Biochemist: How does a binder grip a site where greasy loop residues lie beside strands bearing acidic side chains? The target is a DUF2147 domain-containing protein from Bacteroidota, and the binder is a nanobody.

Target: MFLSLYSLFLCLFFQTSNFEGKWVSVDDETGIEKSIISLYVQNDKLYGKIEKLLQDGDKGKVCTNCKGSEKNQPIEGLLILKGLTKDGDSWTDGTILDPANGKEYDCTLTLNGPSKLKVRGFIGFSFLGRTQVWKRLE

Starting nanobody: QVKLEESGGGLVQAGGSLRLSCAASGRTSILRSMGWFRQTPGKERELVAAIILIDGSTHYADSVKGRFTISRDNAKSTVYLQMNSLKPEDTAVYYCAAGGLGRKNQYWGPGTQVTVSS

A model of the two together, with the target as the first chain:
Amino acid sequence: MFLSLYSLFLCLFFQTSNFEGKWVSVDDETGIEKSIISLYVQNDKLYGKIEKLLQDGDKGKVCTNCKGSEKNQPIEGLLILKGLTKDGDSWTDGTILDPANGKEYDCTLTLNGPSKLKVRGFIGFSFLGRTQVWKRLE
Amino acid sequence: QVKLEESGGGLVQAGGSLRLSCAASGRTSILRSMGWFRQTPGKERELVAAIILIDGSTHYADSVKGRFTISRDNAKSTVYLQMNSLKPEDTAVYYCAAGGLGRKNQYWGPGTQVTVSS
């Protein structure tokens, strides 16, 4: 009886973060669904990788404007969310790579309910930025 | 590794003008934005104006639109705030701020007092 109660508590500790999983990125100007992003936590940091591009015209694209080891790499499979740290109810203090221009921005993630992810990319200060809302993939 | 220094503050009569300068020194190539904040006693710092260094786009608080203009001289990493039609409500300590990638690349100047007398 006591062992099963302790097993229940241990199973609760292995649940994934409510940020982890697959998300559909959405262009904030057009509303077009652009990609599926896989979010995961590794060594207490949050990362995001482009798993699939959703628009036919984007298939097979490479990051021509990226720098270093990311230059001309396929956009599918590219690590775009890098090294975010948990800060209360959000993940912050990391970066997002925009494959369209090859530039990195400061990034903060927050949840807006269970199925919407607010992705804020900014330059220096958080008020100097843009926010996209990504949708949880079902 | 970035130092900000404001100048140009002082006492001015209502309706007058002042020009603040903020010189950035040190490793200024990492900066992506610069701006001005102000603070009155008992209140939190508020944004006044900001400029994005790569494209020159600007942002202003509603209370200063049309009266204040932020500009820059990229060759010297210097940002200016032209303050026209000053009001007593503009009395505050004005802080230069600069930001780069990540929270550890956020910098503040010591501040300069602006006092607008009626």

Structural biologist: It has to cover nonpolar surface without leaving buried charges unpaired. Every structure and binding change here is a computer prediction, not a measurement. Numbering is sequential along each chain and follows no antibody scheme.

Biochemist: What does G100L do in the binder's CDR3?

Structural biologist: The starting design cannot be placed reliably, so Gly100 has no known partners. The edit is expected to hurt. This candidate is also unplaced, leaving no contacts to explain why.

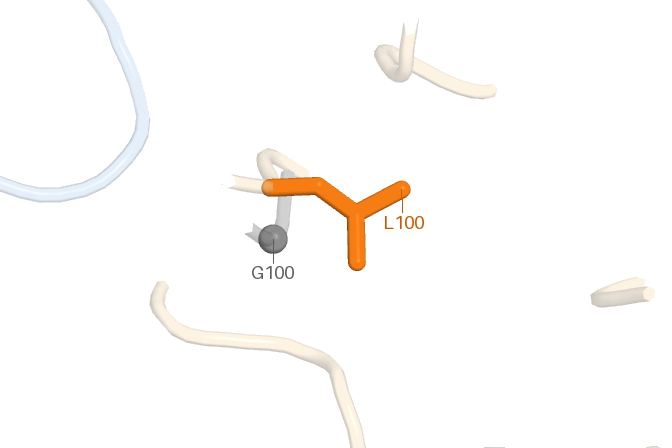
G100L, with the old binder laid onto the new pose: old side chains are gray, new ones orange and target residues blue, though none is near enough to draw here. Here and below, any dashes link polar atoms that lie close in one sampled model; the text goes by what most predictions agree on, which may be fewer bonds.

Biochemist: And A98S, in the same loop?

Structural biologist: Ala98's partners are equally unknown. The edit is predicted to be neutral, and the binding geometry stays uncertain.

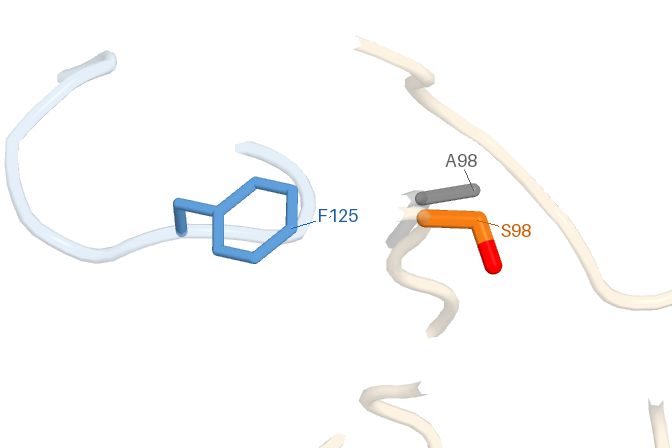
A98S beside target Phe125.

Biochemist: What about I54W in CDR2?

Structural biologist: Ile54 has no assignable contacts either. The edit is predicted to boost binding greatly. A defined pose emerges, with Trp54 against target Lys103, Tyr105 and Ile123. The broad indole probably spans a surface that isoleucine cannot cover. This becomes the current lead.

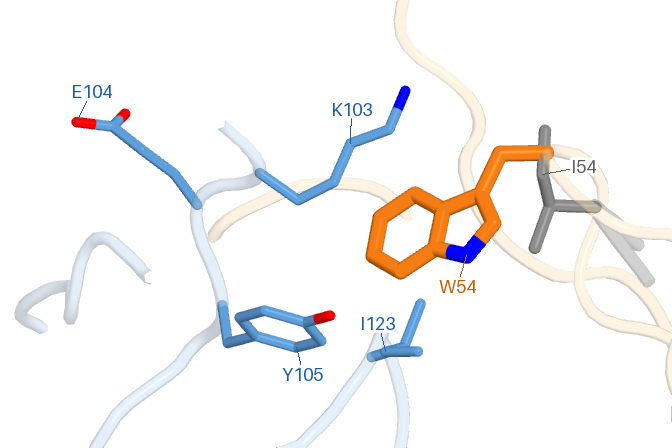
I54W with target Lys103, Glu104, Tyr105 and Ile123.

Biochemist: With Trp54 in place, what does G102L do in CDR3?

Structural biologist: Gly102 hydrogen-bonds through its backbone to target Asp106. The predicted effect is strongly positive. Leu102 keeps that bond and rests on target Gly94 and Thr95, probably covering strand surface that was left open. Binder Ala50 and His59 also reach target Phe127, although binder Arg32 loses its salt bridge to Asp106. The edit is carried forward.

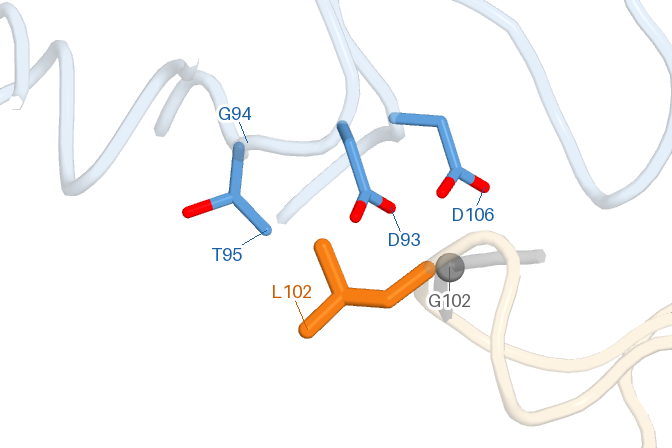
G102L with target Asp93, Gly94, Thr95 and Asp106.

Biochemist: How do R32S, W54D and G99A fare together?

Structural biologist: Arg32, in CDR1, bonds to the target's Glu104 backbone and leans on its Ile123. Trp54 covers its patch, while Gly99 grazes target Gly124 and Phe125. The calculation heavily disfavors this candidate, and no dependable pose remains. Trading the indole for a small acid is a plausible cause, but the edits are not separated.

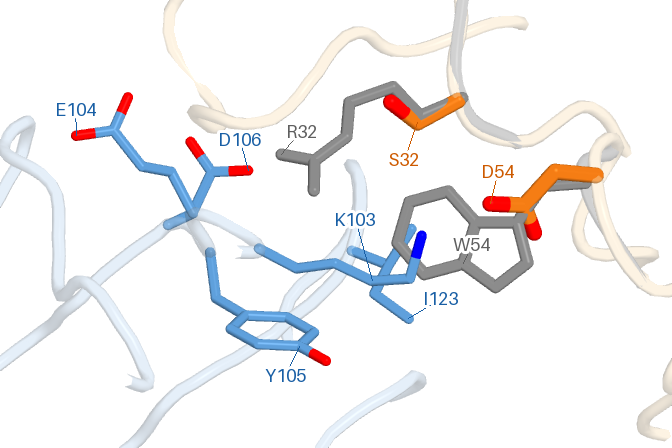
W54D and R32S, laid onto the earlier pose, near target Lys103, Glu104, Tyr105 and Ile123.

Biochemist: What about A98M?

Structural biologist: Ala98 only brushes target Phe125. Predicted binding is essentially unchanged. Methionine makes no closer contact, and binder Ala50 and His59 let go of target Phe127. The extra length apparently buys nothing, so alanine stays.

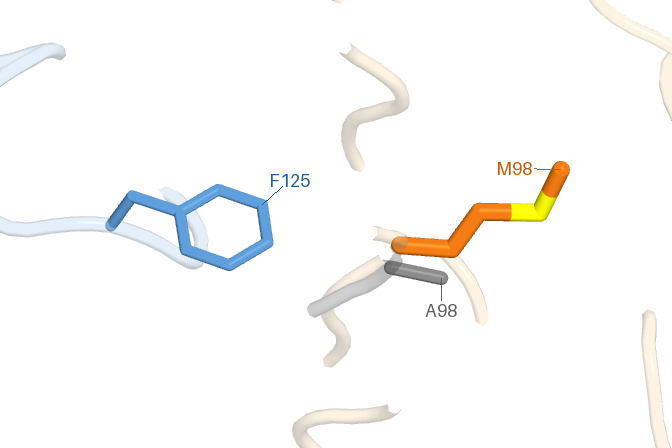
A98M beside target Phe125.

Biochemist: And R32K alone?

Structural biologist: Arg32 has that backbone bond to target Glu104 and contact with Ile123. The swap is predicted to be neutral. Lysine merely skims both, suggesting that arginine's particular contacts are dispensable. The current lead keeps Arg32.

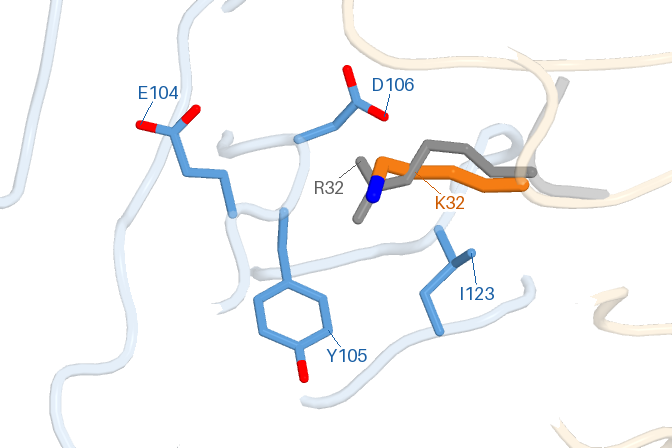
R32K with target Glu104, Tyr105, Asp106 and Ile123.

Biochemist: What happens with G99S, G100L and L102F?

Structural biologist: Gly99 lightly touches target Gly124 and Phe125, and Gly100 grazes Asp106 and Gly124. Leu102 covers target Gly94 and Thr95 while bonding to Asp106. The combination is expected to hurt badly, and the binder can no longer be placed with confidence. The added bulk may crowd CDR3, though no single edit can be blamed.

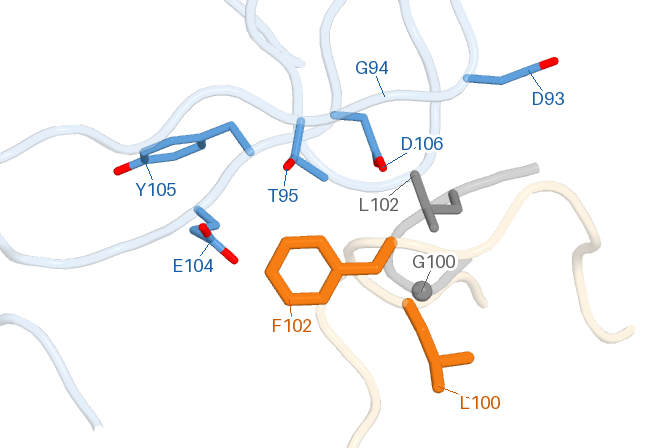
L102F and G100L near target Gly94, Thr95, Tyr105 and Asp106.

Biochemist: How about I52M in CDR2?

Structural biologist: Ile52 sits against target Ile123. The edit is predicted to diminish binding. Methionine keeps that contact and also reaches target Leu128, so the contacts do not explain the loss.

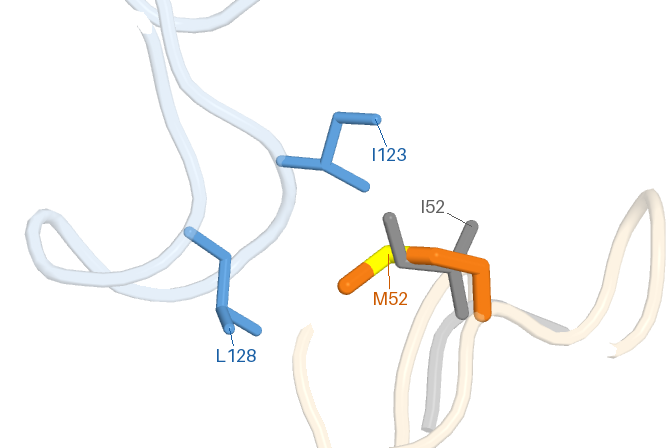
I52M with target Ile123 and Leu128.

Biochemist: What does A98I do?

Structural biologist: Ala98 has just its glancing contact with target Phe125. The predicted effect is strongly negative. Isoleucine touches Phe125 no better. Binder Arg32 regains its salt bridge to target Asp106, but binder Leu101 leaves target Tyr105 and Asp106, and Leu102 leaves target Gly94. Since methionine is tolerated, branching next to the backbone may be what disturbs the loop.

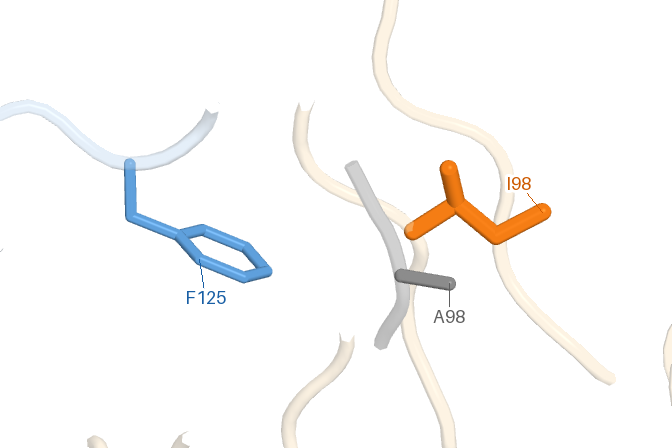
A98I beside target Phe125.

Biochemist: And A97V, A98L and R103Y together?

Structural biologist: Ala97 rests on target Phe125, which Ala98 brushes. Binder Arg103 lies against target Asp93 and hydrogen-bonds to it through its own backbone. This candidate is predicted to be highly deleterious and has no trustworthy pose. Crowding near Phe125 or losing a positive charge beside Asp93 could each contribute.

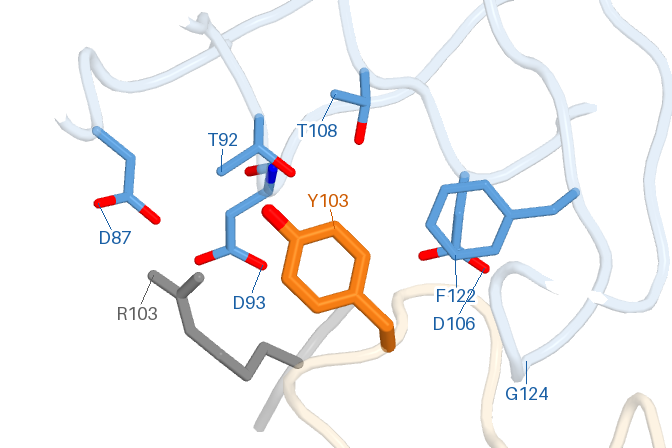
R103Y, laid onto the earlier pose, near target Asp87, Thr92, Asp93 and Asp106.

Biochemist: What about G100Y?

Structural biologist: Gly100 makes only faint contact with target Asp106 and Gly124. Tyrosine is strongly disfavored by the calculation. Its contacts remain faint, and binder Arg103 loses its hold on target Asp93, though binder Gln106 gains contact with target Phe125. Taken with the leucine result, this suggests that the loop needs glycine's small size or backbone freedom.

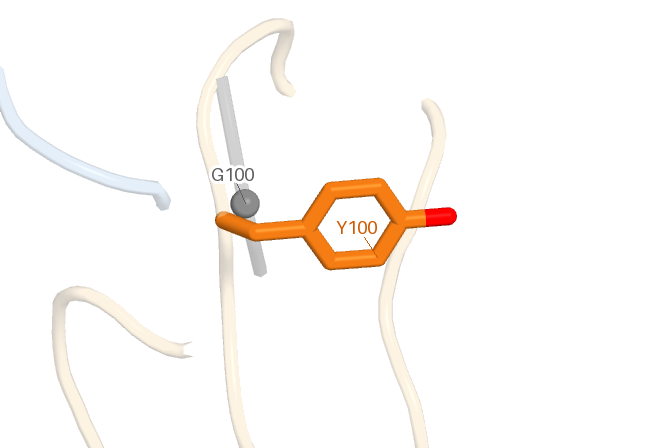
G100Y, with no target residue near enough to draw.

Biochemist: And next door, G99V?

Structural biologist: Gly99 skims target Gly124 and Phe125. The edit is expected to hurt. Valine settles against both, and binder Leu102 reaches target Asp93. However, binder Gln106 loses its bond to the Gly124 backbone, and binder Ala50 leaves target Leu128. Those losses may outweigh the closer packing.

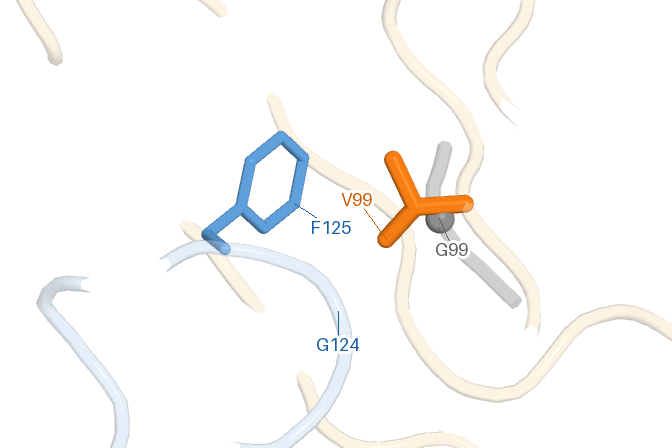
G99V with target Gly124 and Phe125.

Biochemist: How do I30S, G99A and Q106R fare?

Structural biologist: Ile30, in CDR1, has no lasting target contact. Gly99 has its light touch on target Gly124 and Phe125, and Gln106 bonds to the Gly124 backbone. The set is predicted to be beneficial. Ala99 nestles against both residues, while binder Arg106 keeps the backbone bond, presses on Gly124 and adds a salt bridge to target Asp106. Ser30 remains unengaged. A well-fitting methyl and a new charge pair are plausible reasons, although no edit is isolated. All three join the current lead.

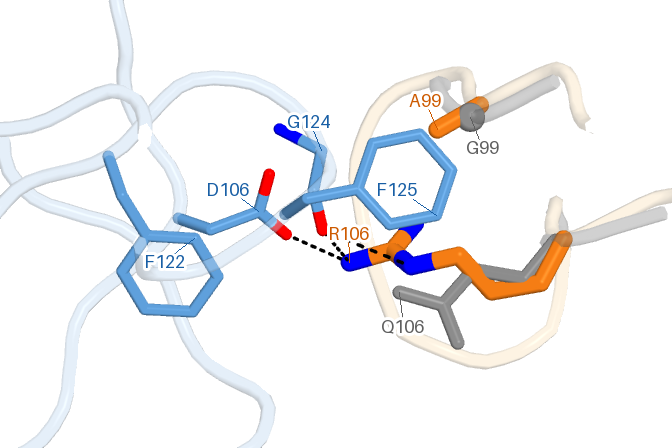
Q106R and G99A with target Asp106, Phe122, Gly124 and Phe125.

Biochemist: What about W54I, L102G and N105D?

Structural biologist: Trp54 covers target Lys103, Tyr105 and Ile123, and Leu102 engages target Gly94, Thr95 and Asp106. Binder Asn105 has no consistent partner. The edits are predicted to diminish binding sharply, and the pose becomes uncertain again. Undoing two individually favorable edits probably explains this, leaving the effect of N105D unknown.

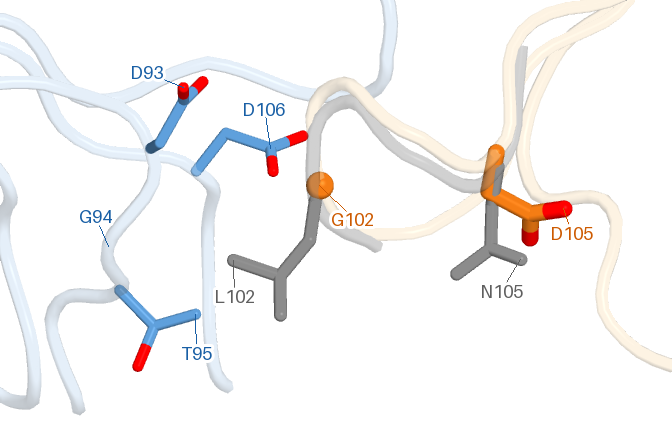
L102G and N105D near target Asp93, Gly94, Thr95 and Asp106.

Biochemist: Which design comes out best overall?

Structural biologist: The one carrying I30S, I54W, G99A, G102L and Q106R. It has a confidently predicted interface and is favored far above the start.

Its sequence: QVKLEESGGGLVQAGGSLRLSCAASGRTSSLRSMGWFRQTPGKERELVAAIILWDGSTHYADSVKGRFTISRDNAKSTVYLQMNSLKPEDTAVYYCAAAGLLRKNRYWGPGTQVTVSS

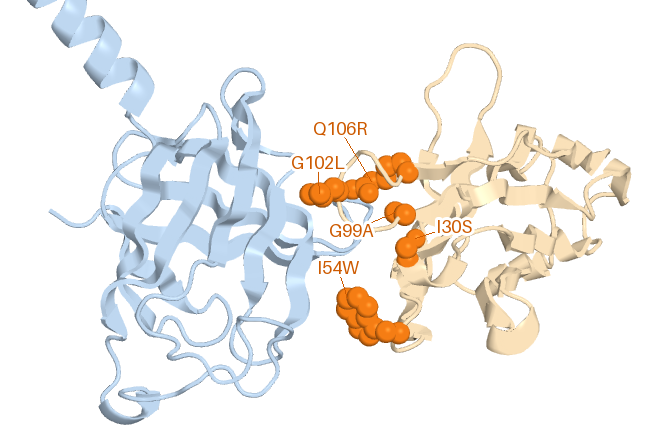
The final complex, with the target pale blue, the binder pale orange and side chains that differ from the start as orange spheres.

Biochemist: So what does this target want from a binder?

Structural biologist: The predictions most clearly favor a broad aromatic at binder position 54, over target Lys103, Tyr105 and Ile123, and leucine at 102, over target Gly94 and Thr95. Binder Leu101 covers the adjoining strand surface. The target's greasy loop, from Ile123 to Leu128, meets binder Phe37, Leu47, Ala50, Ile52, His59 and Ala97.

In the favored model, binder Arg103 and Arg106 pair with target Asp93 and Asp106 respectively, while binder Arg32 and Ser33 hydrogen-bond to the target backbone. Lysine also appears acceptable at 32.

The calculations favor keeping the middle of CDR3 small, with glycine at 100 and glycine or alanine at 99. They argue against isoleucine at 98, valine at 99, bulk at 100 and methionine at 52. An added contact seems worthwhile only when the rest of the interface can accommodate it.